# Reading the interface between a minibinder and an epoxide hydrolase domain

The target was a limonene-1,2-epoxide hydrolase domain-containing protein from Actinomycetota, and the sequence used may represent a single domain. Its site combined two helical surfaces with neighboring strands and loops. The binder, a helical protein of 88 residues, faced this site with its first and third helices.

Target sequence: MSPEEVVTAFIEAIERKDVDAAVAMTADEVSYENMPIAPMVGHEALMQTLGAFLAPTEEVDWRILRQFADGSTVFNERLDRFRIGDGWLELPVAGVFEVDDDGKITLWRDYFDMGAYERQLAALTSG

Starting binder: SKELTIFLNELQSLYKQAMKTIRAIRAGSGGGRKALLKRKKRIRKKLRALLARVTAFKQRAIDAGNDENEYEAYILQANISRVIEMAR

Folding the sequences together gives this model.
């Protein structure tokens, strides 16, 4: 698989809420970075942090709006949509990925507005 | 951490229970509405207890200088708080 195809499949696994499959596509020492927070390294940290975002979701729809690769480095712009109850949280994200020669993601760095996430989460209607 | 995995699993379970109960109330089933409201209240109480445990864990992470656990606990707090509000 090309680096672009690896990243697309990784995002698709997350959309299925298959955290185990997504984590399996990452290197043992993957650096997961939600900027500007310090890197979280390894499968356990990735699983726990990603799981915390996805735990109260009904659906995940992370739309890749554009994607580009240069060698092993992949960039995408996404609209990361989470359905919680009957409301949608939508987060614009710019992501940078590195993919090693074994087809494993070694870096996943997302740039997004954490305040926007928090405000939208708080504003979701109750049911 | 083992504690974070436990919290995550509890949140997933309580979210599913909360949504099932909320949707049953919304559907307007005549018989059992009072029992469903009582169940919703019990679920909300469990969510508040989980939030307190995550908050204490976060403080221990802060005291230990464990930035990773602190961030993970923070995300959990935000999501637990949202589910509590949904179950109001």
């Amino acid at each position: 698989m090309s680096p672009e195809e690896v990243v697309t499949a990784f995002i698709e696994a997350i959309e299925r809420k298959d955290v185990d499959a997504a984590v399996a596509m990452t290197a043992d020492e993957v650096s997961y970075e939600n900027m500007p927070i310090a890197p979280m390294v390894g499968h356990e940290a990735l699983m726990q942090t990603l799981g915390a975002f996805l735990a109260p979701t009904e659906e995940v729809d992370w739309r890749i709006l554009r994607q580009f690769a240069d060698g092993s480095t992949v960039f995408n712009e996404r609209l990361d949509r989470f359905r919680i109850g009957d409301g949608w949280l939508e987060l614009p994200v710019a992501g940078v990925f590195e993919v090693d020669d074994d087809g494993k993601i070694t870096l996943w760095r997302d740039y997004f507005d954490m305040g926007a996430y928090e405000r939208q989460l708080a504003a979701l209607t109750s049911g | 951490s083992k504690e974070l995995t436990i919290f995550l699993n509890e949140l997933q379970s309580l979210y599913k229970q909360a949504m099932k109960t909320i949707r049953a109330i919304r559907a307007g089933s005549g018989g059992g509405r009072k029992a469903l409201l009582k169940r919703k209240k019990r679920i909300r109480k469990k969510l508040r207890a989980l939030l307190a445990r995550v908050t204490a864990f976060k403080q221990r992470a802060i005291d230990a200088g464990n930035d990773e656990n602190e961030y993970e606990a923070y995300i959990l707090q935000a999501n637990i708080s949202r589910v509590i509000e949904m179950a109001r």

All structures and outcomes described here were computed, and none was confirmed by experiment. Each mutant carried one edit to the binder and was compared with the working design, meaning the best sequence up to that point.

## Where the two binder helices met the target

The L8I mutant, altered in helix 1, ranked far better than the start and became the working design. Leucine had rested against the target's Gly51 and Ala52, and isoleucine kept both contacts while adding Gln48. Isoleucine branches closer to the backbone, which may have suited this shallow helical surface. Farther away, binder Arg26 gained a hydrogen bond to the backbone of target Gly127, and the backbone of binder Met86 gained one to target Ser126.

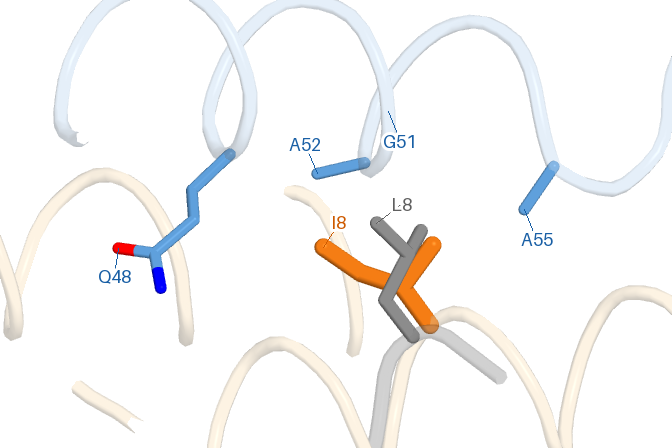
L8I beside target Gln48, Gly51 and Ala52, with the old side chain in gray, the new one in orange and target residues in blue. Dashes in these pictures mark polar contacts in a single prediction; some don't hold up in repeat predictions, and the text doesn't count them.

In helix 3, Y71T was expected to reduce affinity sharply. Tyrosine had formed a hydrogen bond with target Asn34 and lain against Ile37, Met40 and Thr49, whereas threonine reached only Ile37. The short side chain apparently could not span a patch assembled from strand, loop and helix.

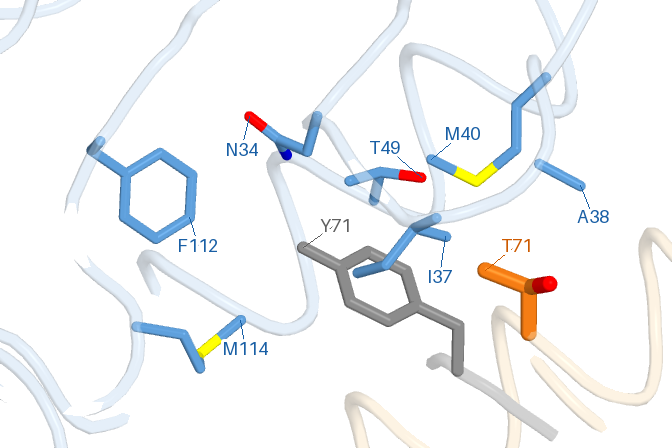
Y71T among target Asn34, Ile37, Met40 and Thr49.

The helix 1 edit R23Y ranked far worse. Arginine had made salt bridges with the target's Glu58 and Asp86, despite the nearby positive charge of its Arg83. The mutant could not be placed reliably, so its contacts were unknown, but a neutral ring would be a poor substitute between two carboxylates.

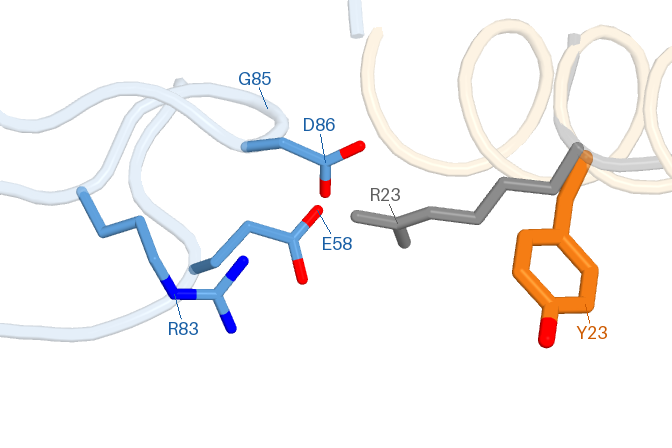
R23Y laid onto the working design's pose, near target Glu58, Arg83 and Asp86.

Y15R, in the middle of helix 1, also ranked far worse. Tyrosine had leaned on target Pro56 and Glu58, with hydrogen bonds to Glu58 and the Gly85 backbone. Arginine kept the Pro56 contact, formed a salt bridge with Glu58 and bonded to the backbone of target Ala55. However, it lost the Gly85 bond and approached the like charge of target Lys17. The new charge pair seemingly did not repay these costs.

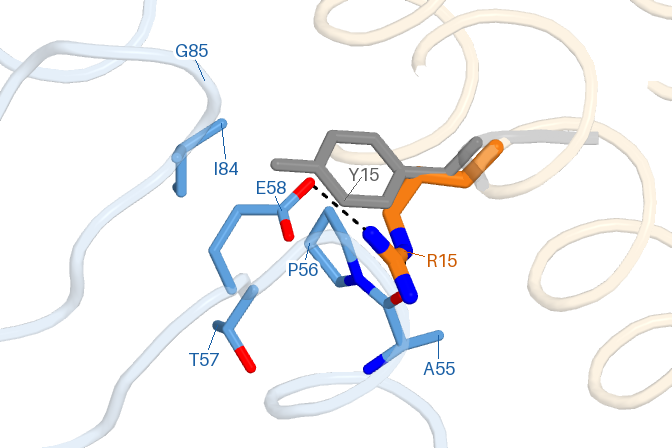
Y15R with target Ala55, Pro56, Glu58 and Gly85.

Near the start of helix 1, T5H left the ranking about the same and was not kept. Threonine's hydrogen bond to target Gln48 disappeared, and histidine found no lasting partner, which suggested that the bond contributed little.

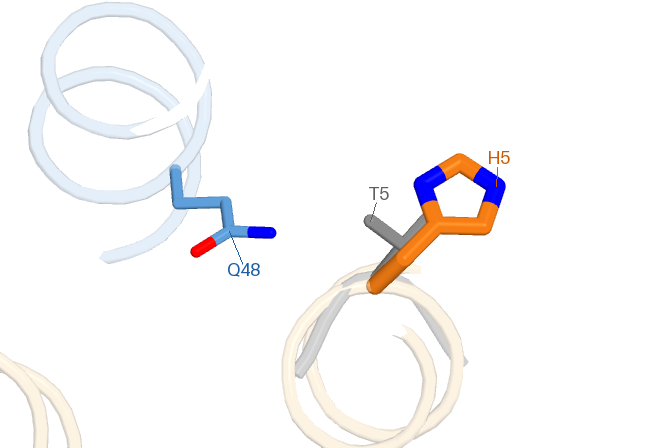
T5H next to target Gln48.

At the same position, T5N made no appreciable difference either. Asparagine's amide preserved the hydrogen bond to target Gln48. Since keeping and losing that bond gave similar results, the position appeared permissive, and the working design retained threonine.

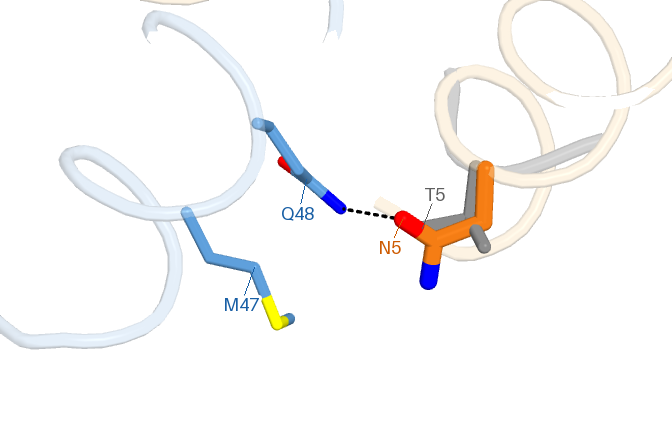
T5N next to target Met47 and Gln48.

The Y71A mutant ranked far worse. Of the tyrosine's target partners, alanine touched only Met40. Binder Tyr74 and Ile75 picked up contacts with target Ile37 and Met40, respectively, but Tyr74 lost its hold on target Glu118. Together with Y71T, this implied that the patch needed a large side chain at position 71.

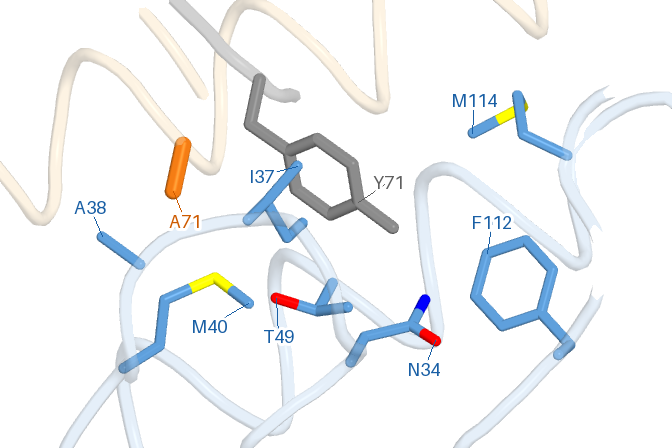
Y71A among target Asn34, Ile37, Met40 and Thr49.

## The Gly85 loop and the Thr49 surface

M19G, in helix 1, was expected to reduce affinity greatly. Methionine had lain against target Gly85, and no dependable binding arrangement emerged for the mutant. Glycine removes the side chain and also tends to destabilize helices, so either effect could have contributed.

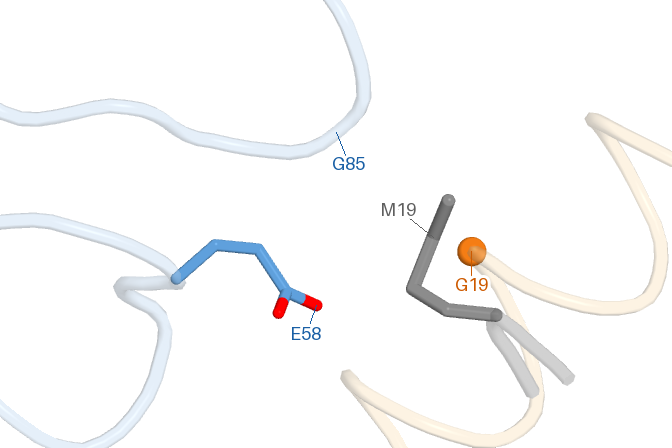
M19G near target Glu58 and Gly85.

At the far end of helix 1, R26W ranked far worse. Arginine had paired with target Asp86, touched the terminal Gly127 and bonded to its backbone. The mutant's position on the target was uncertain. Plausibly, a rigid, uncharged indole could not replace a flexible cation at this acidic edge.

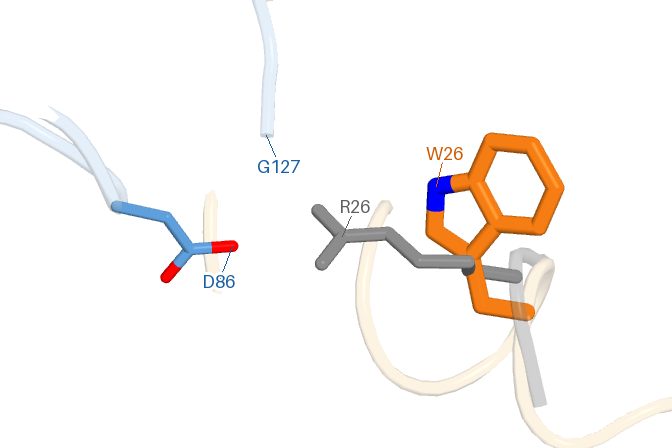
R26W laid onto the working design's pose, with target Asp86 and Gly127.

The helix 3 mutant E72H ranked about level with the working design and was set aside. Like glutamate, histidine touched target Thr49 and formed a hydrogen bond with it, and it also reached Gln48. A negative charge therefore seemed unnecessary here.

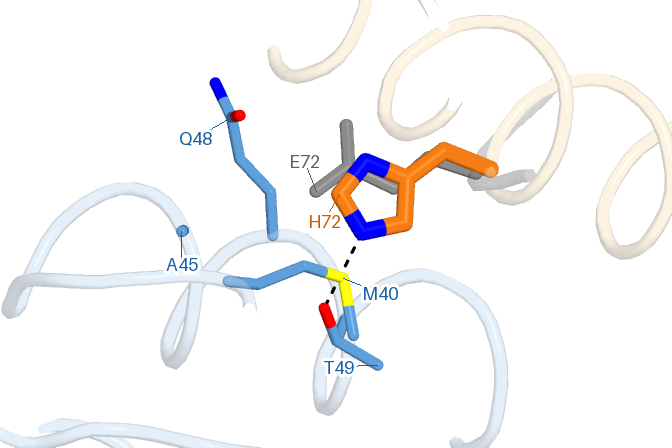
E72H facing target Ala45, Gln48 and Thr49.

Near the end of helix 3, M86S brought a large drop in predicted affinity. Methionine had nestled against target Ile84 and Ser126, with a hydrogen bond from its backbone to Ser126. Serine held no persistent contact, probably because it was too short and polar to cover the nonpolar side chain of Ile84.

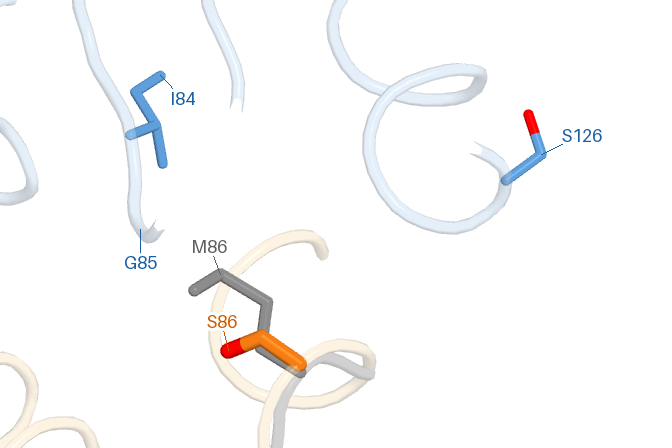
M86S beside target Ile84, Gly85 and Ser126.

Back in helix 1, Y15M ranked far worse. Its modelled complex was too uncertain for contacts to be assigned. Methionine lacks the hydroxyl with which tyrosine could bond to target Glu58 and Gly85. With both a charged and a nonpolar replacement faring badly, the position appeared to favor a rigid ring with a polar tip.

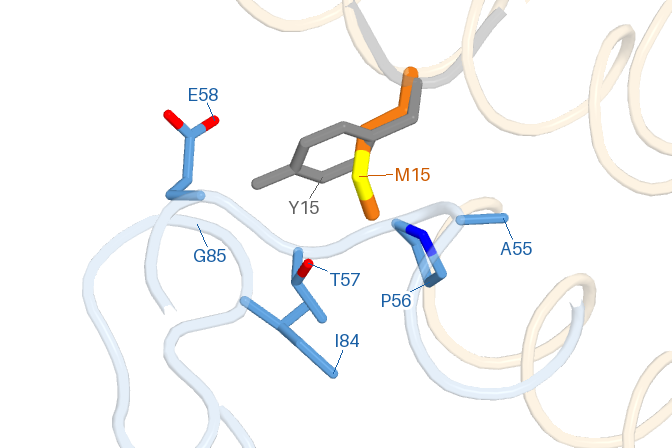
Y15M laid onto the working design's pose, near target Pro56, Glu58 and Gly85.

One helical turn along, M19L was expected to reduce affinity substantially. Leucine touched target Glu58 in place of Gly85, and binder Arg26 lost its contacts with target Gly127. Because leucine is both hydrophobic and favorable in helices, those properties alone seemed insufficient. Methionine's longer, unbranched reach toward Gly85 offered one explanation for both this mutant and M19G.

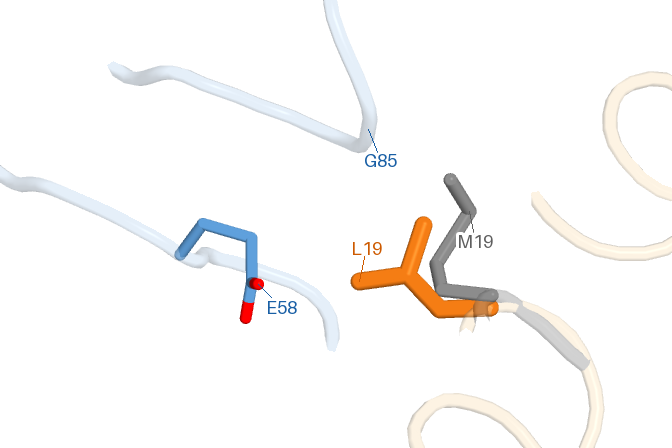
M19L near target Glu58 and Gly85.

E72I, in helix 3, was expected to enhance affinity, and it joined L8I in the working design. Isoleucine gave up glutamate's hydrogen bond to target Thr49 and settled against both Gln48 and Thr49. Histidine had reached the same pair without benefit, so the added contact alone did not explain the gain. A nonpolar side chain may have helped because covering it avoids the cost of stripping water from a polar group.

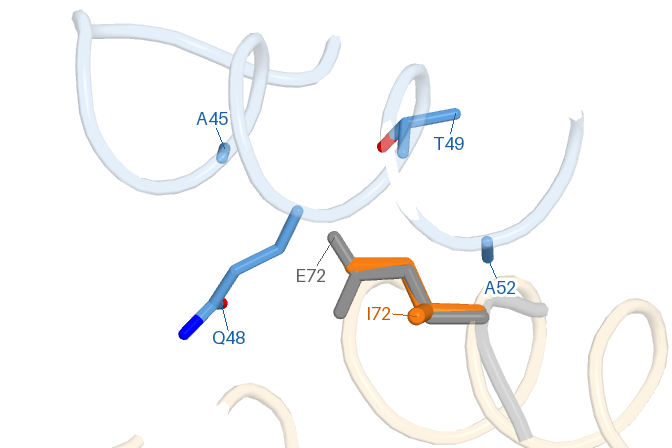
E72I facing target Gln48, Thr49 and Ala52.

The I8M mutant ranked worse than this new working design. Isoleucine had covered target Gln48, Gly51 and Ala52, while methionine touched only Gly51. All three residues tried at binder position 8 were hydrophobic, so shape was the likely distinction, with isoleucine's bulk near the backbone fitting best.

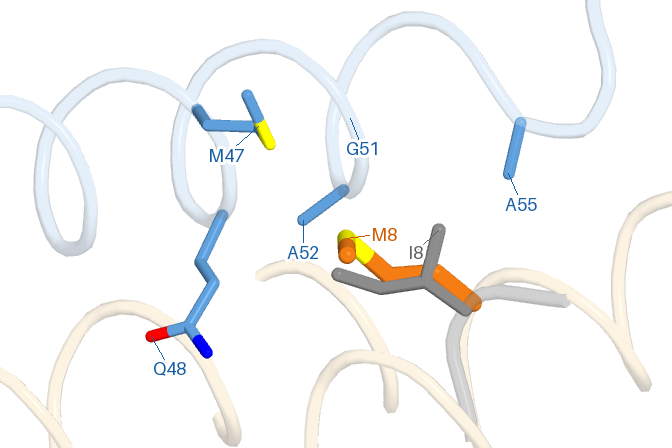
I8M beside target Gln48, Gly51 and Ala52.

## Helix 3 and the target's C-terminal helix

In the middle of helix 3, N79G left predicted affinity essentially unchanged and was not carried forward. Asparagine had touched target Pro56 and formed hydrogen bonds with Tyr117 and the Ala52 backbone, whereas glycine only grazed Pro56. Binder Leu11 gained a contact with that proline, but the contacts did not clearly explain why so much could be lost without penalty.

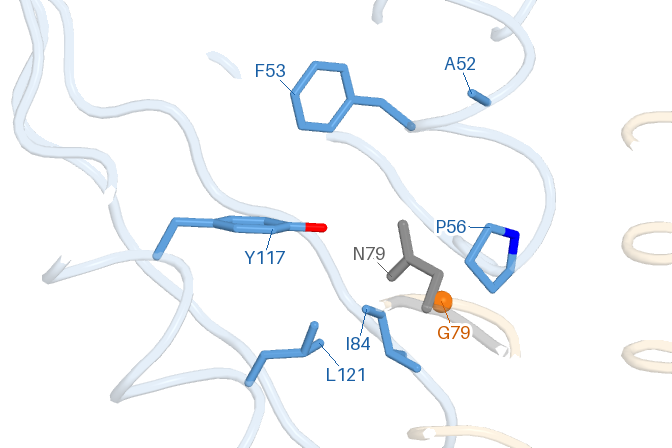
N79G among target Ala52, Pro56 and Tyr117.

A turn farther on, R82N ranked about the same, so arginine stayed. It had lain along target Leu121 and Leu124 and bonded to the backbones of Ala122 and Leu124, while asparagine kept only the Leu121 contact. New contacts from binder Glu85 and Met86 to target Thr125 may have offset the loss.

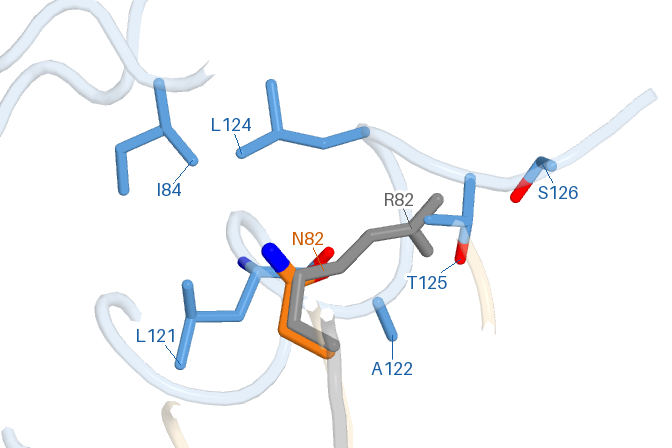
R82N with target Leu121, Ala122, Leu124 and Thr125.

The Y71F mutant ranked on a par with the working design and was not adopted. Phenylalanine lost the hydrogen bond to target Asn34 but still pressed against Asn34, Ile37 and Met40, and it added Phe53 and Met114. Set beside the large losses with threonine and alanine, this suggested that the ring's bulk mattered more than the hydroxyl.

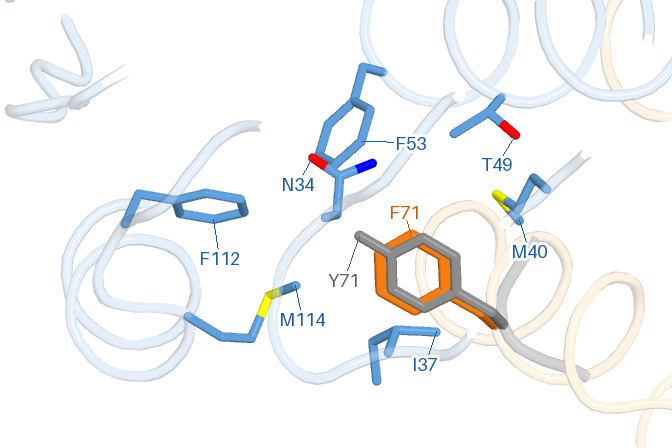
Y71F among target Asn34, Ile37, Met40, Phe53 and Met114.

On the next turn of helix 3, Y74V had little effect on the ranking, and tyrosine was retained. It had contacted target Met114 and Glu118, with a hydrogen bond to the latter, while valine merely brushed Glu118. Unlike its neighbor at position 71, this aromatic ring appeared dispensable.

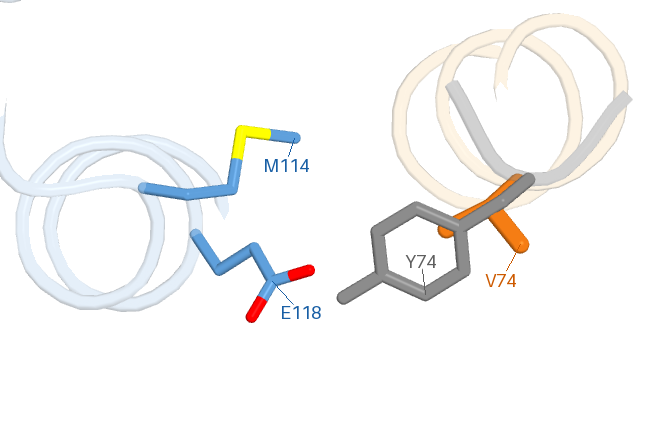
Y74V next to target Met114 and Glu118.

## The interface as a whole

The best design was L8I+E72I, which ranked far better than the start and had a confidently predicted interface.

Final binder: SKELTIFINELQSLYKQAMKTIRAIRAGSGGGRKALLKRKKRIRKKLRALLARVTAFKQRAIDAGNDENEYIAYILQANISRVIEMAR

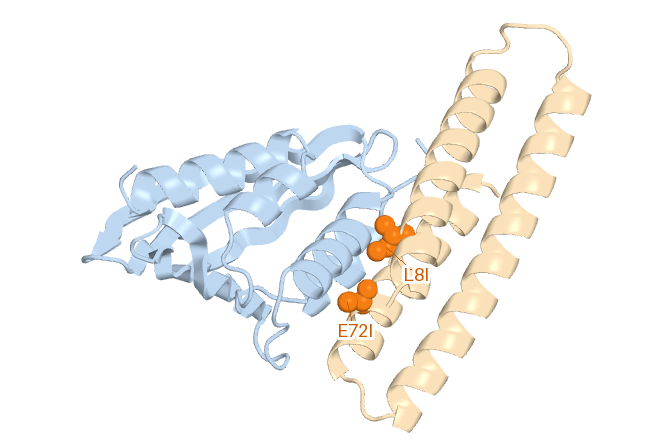
The final complex, with the target in pale blue, the binder in pale orange and the side chains of binder Ile8 and Ile72 as orange spheres.

The predictions favored isoleucine at binder positions 8 and 72, against the target helix running through Gln48, Thr49, Gly51 and Ala52. They also favored an aromatic ring at position 71, either tyrosine or phenylalanine, over target Asn34, Ile37 and Met40.

Around the target's Glu58, its Ile84 to Asp86 segment and its C-terminal tail, every replacement tried ranked far worse. Here the preferred binder offered Tyr15 for packing and hydrogen bonding, Met19 and Met86 for long nonpolar reach, and Arg23 and Arg26 for positive charge and hydrogen bond donors. Binder positions 5, 74, 79 and 82 tolerated single edits even when hydrogen bonds were lost, although those edits were never combined.

By these predictions, the changes to avoid were shrinking the side chains at positions 19, 71 and 86, trading Tyr15 for a flexible chain, and replacing Arg23 or Arg26 with an aromatic residue. Even swaps among hydrophobic residues were disfavored when the shape differed, as with leucine at position 19 and leucine or methionine at position 8.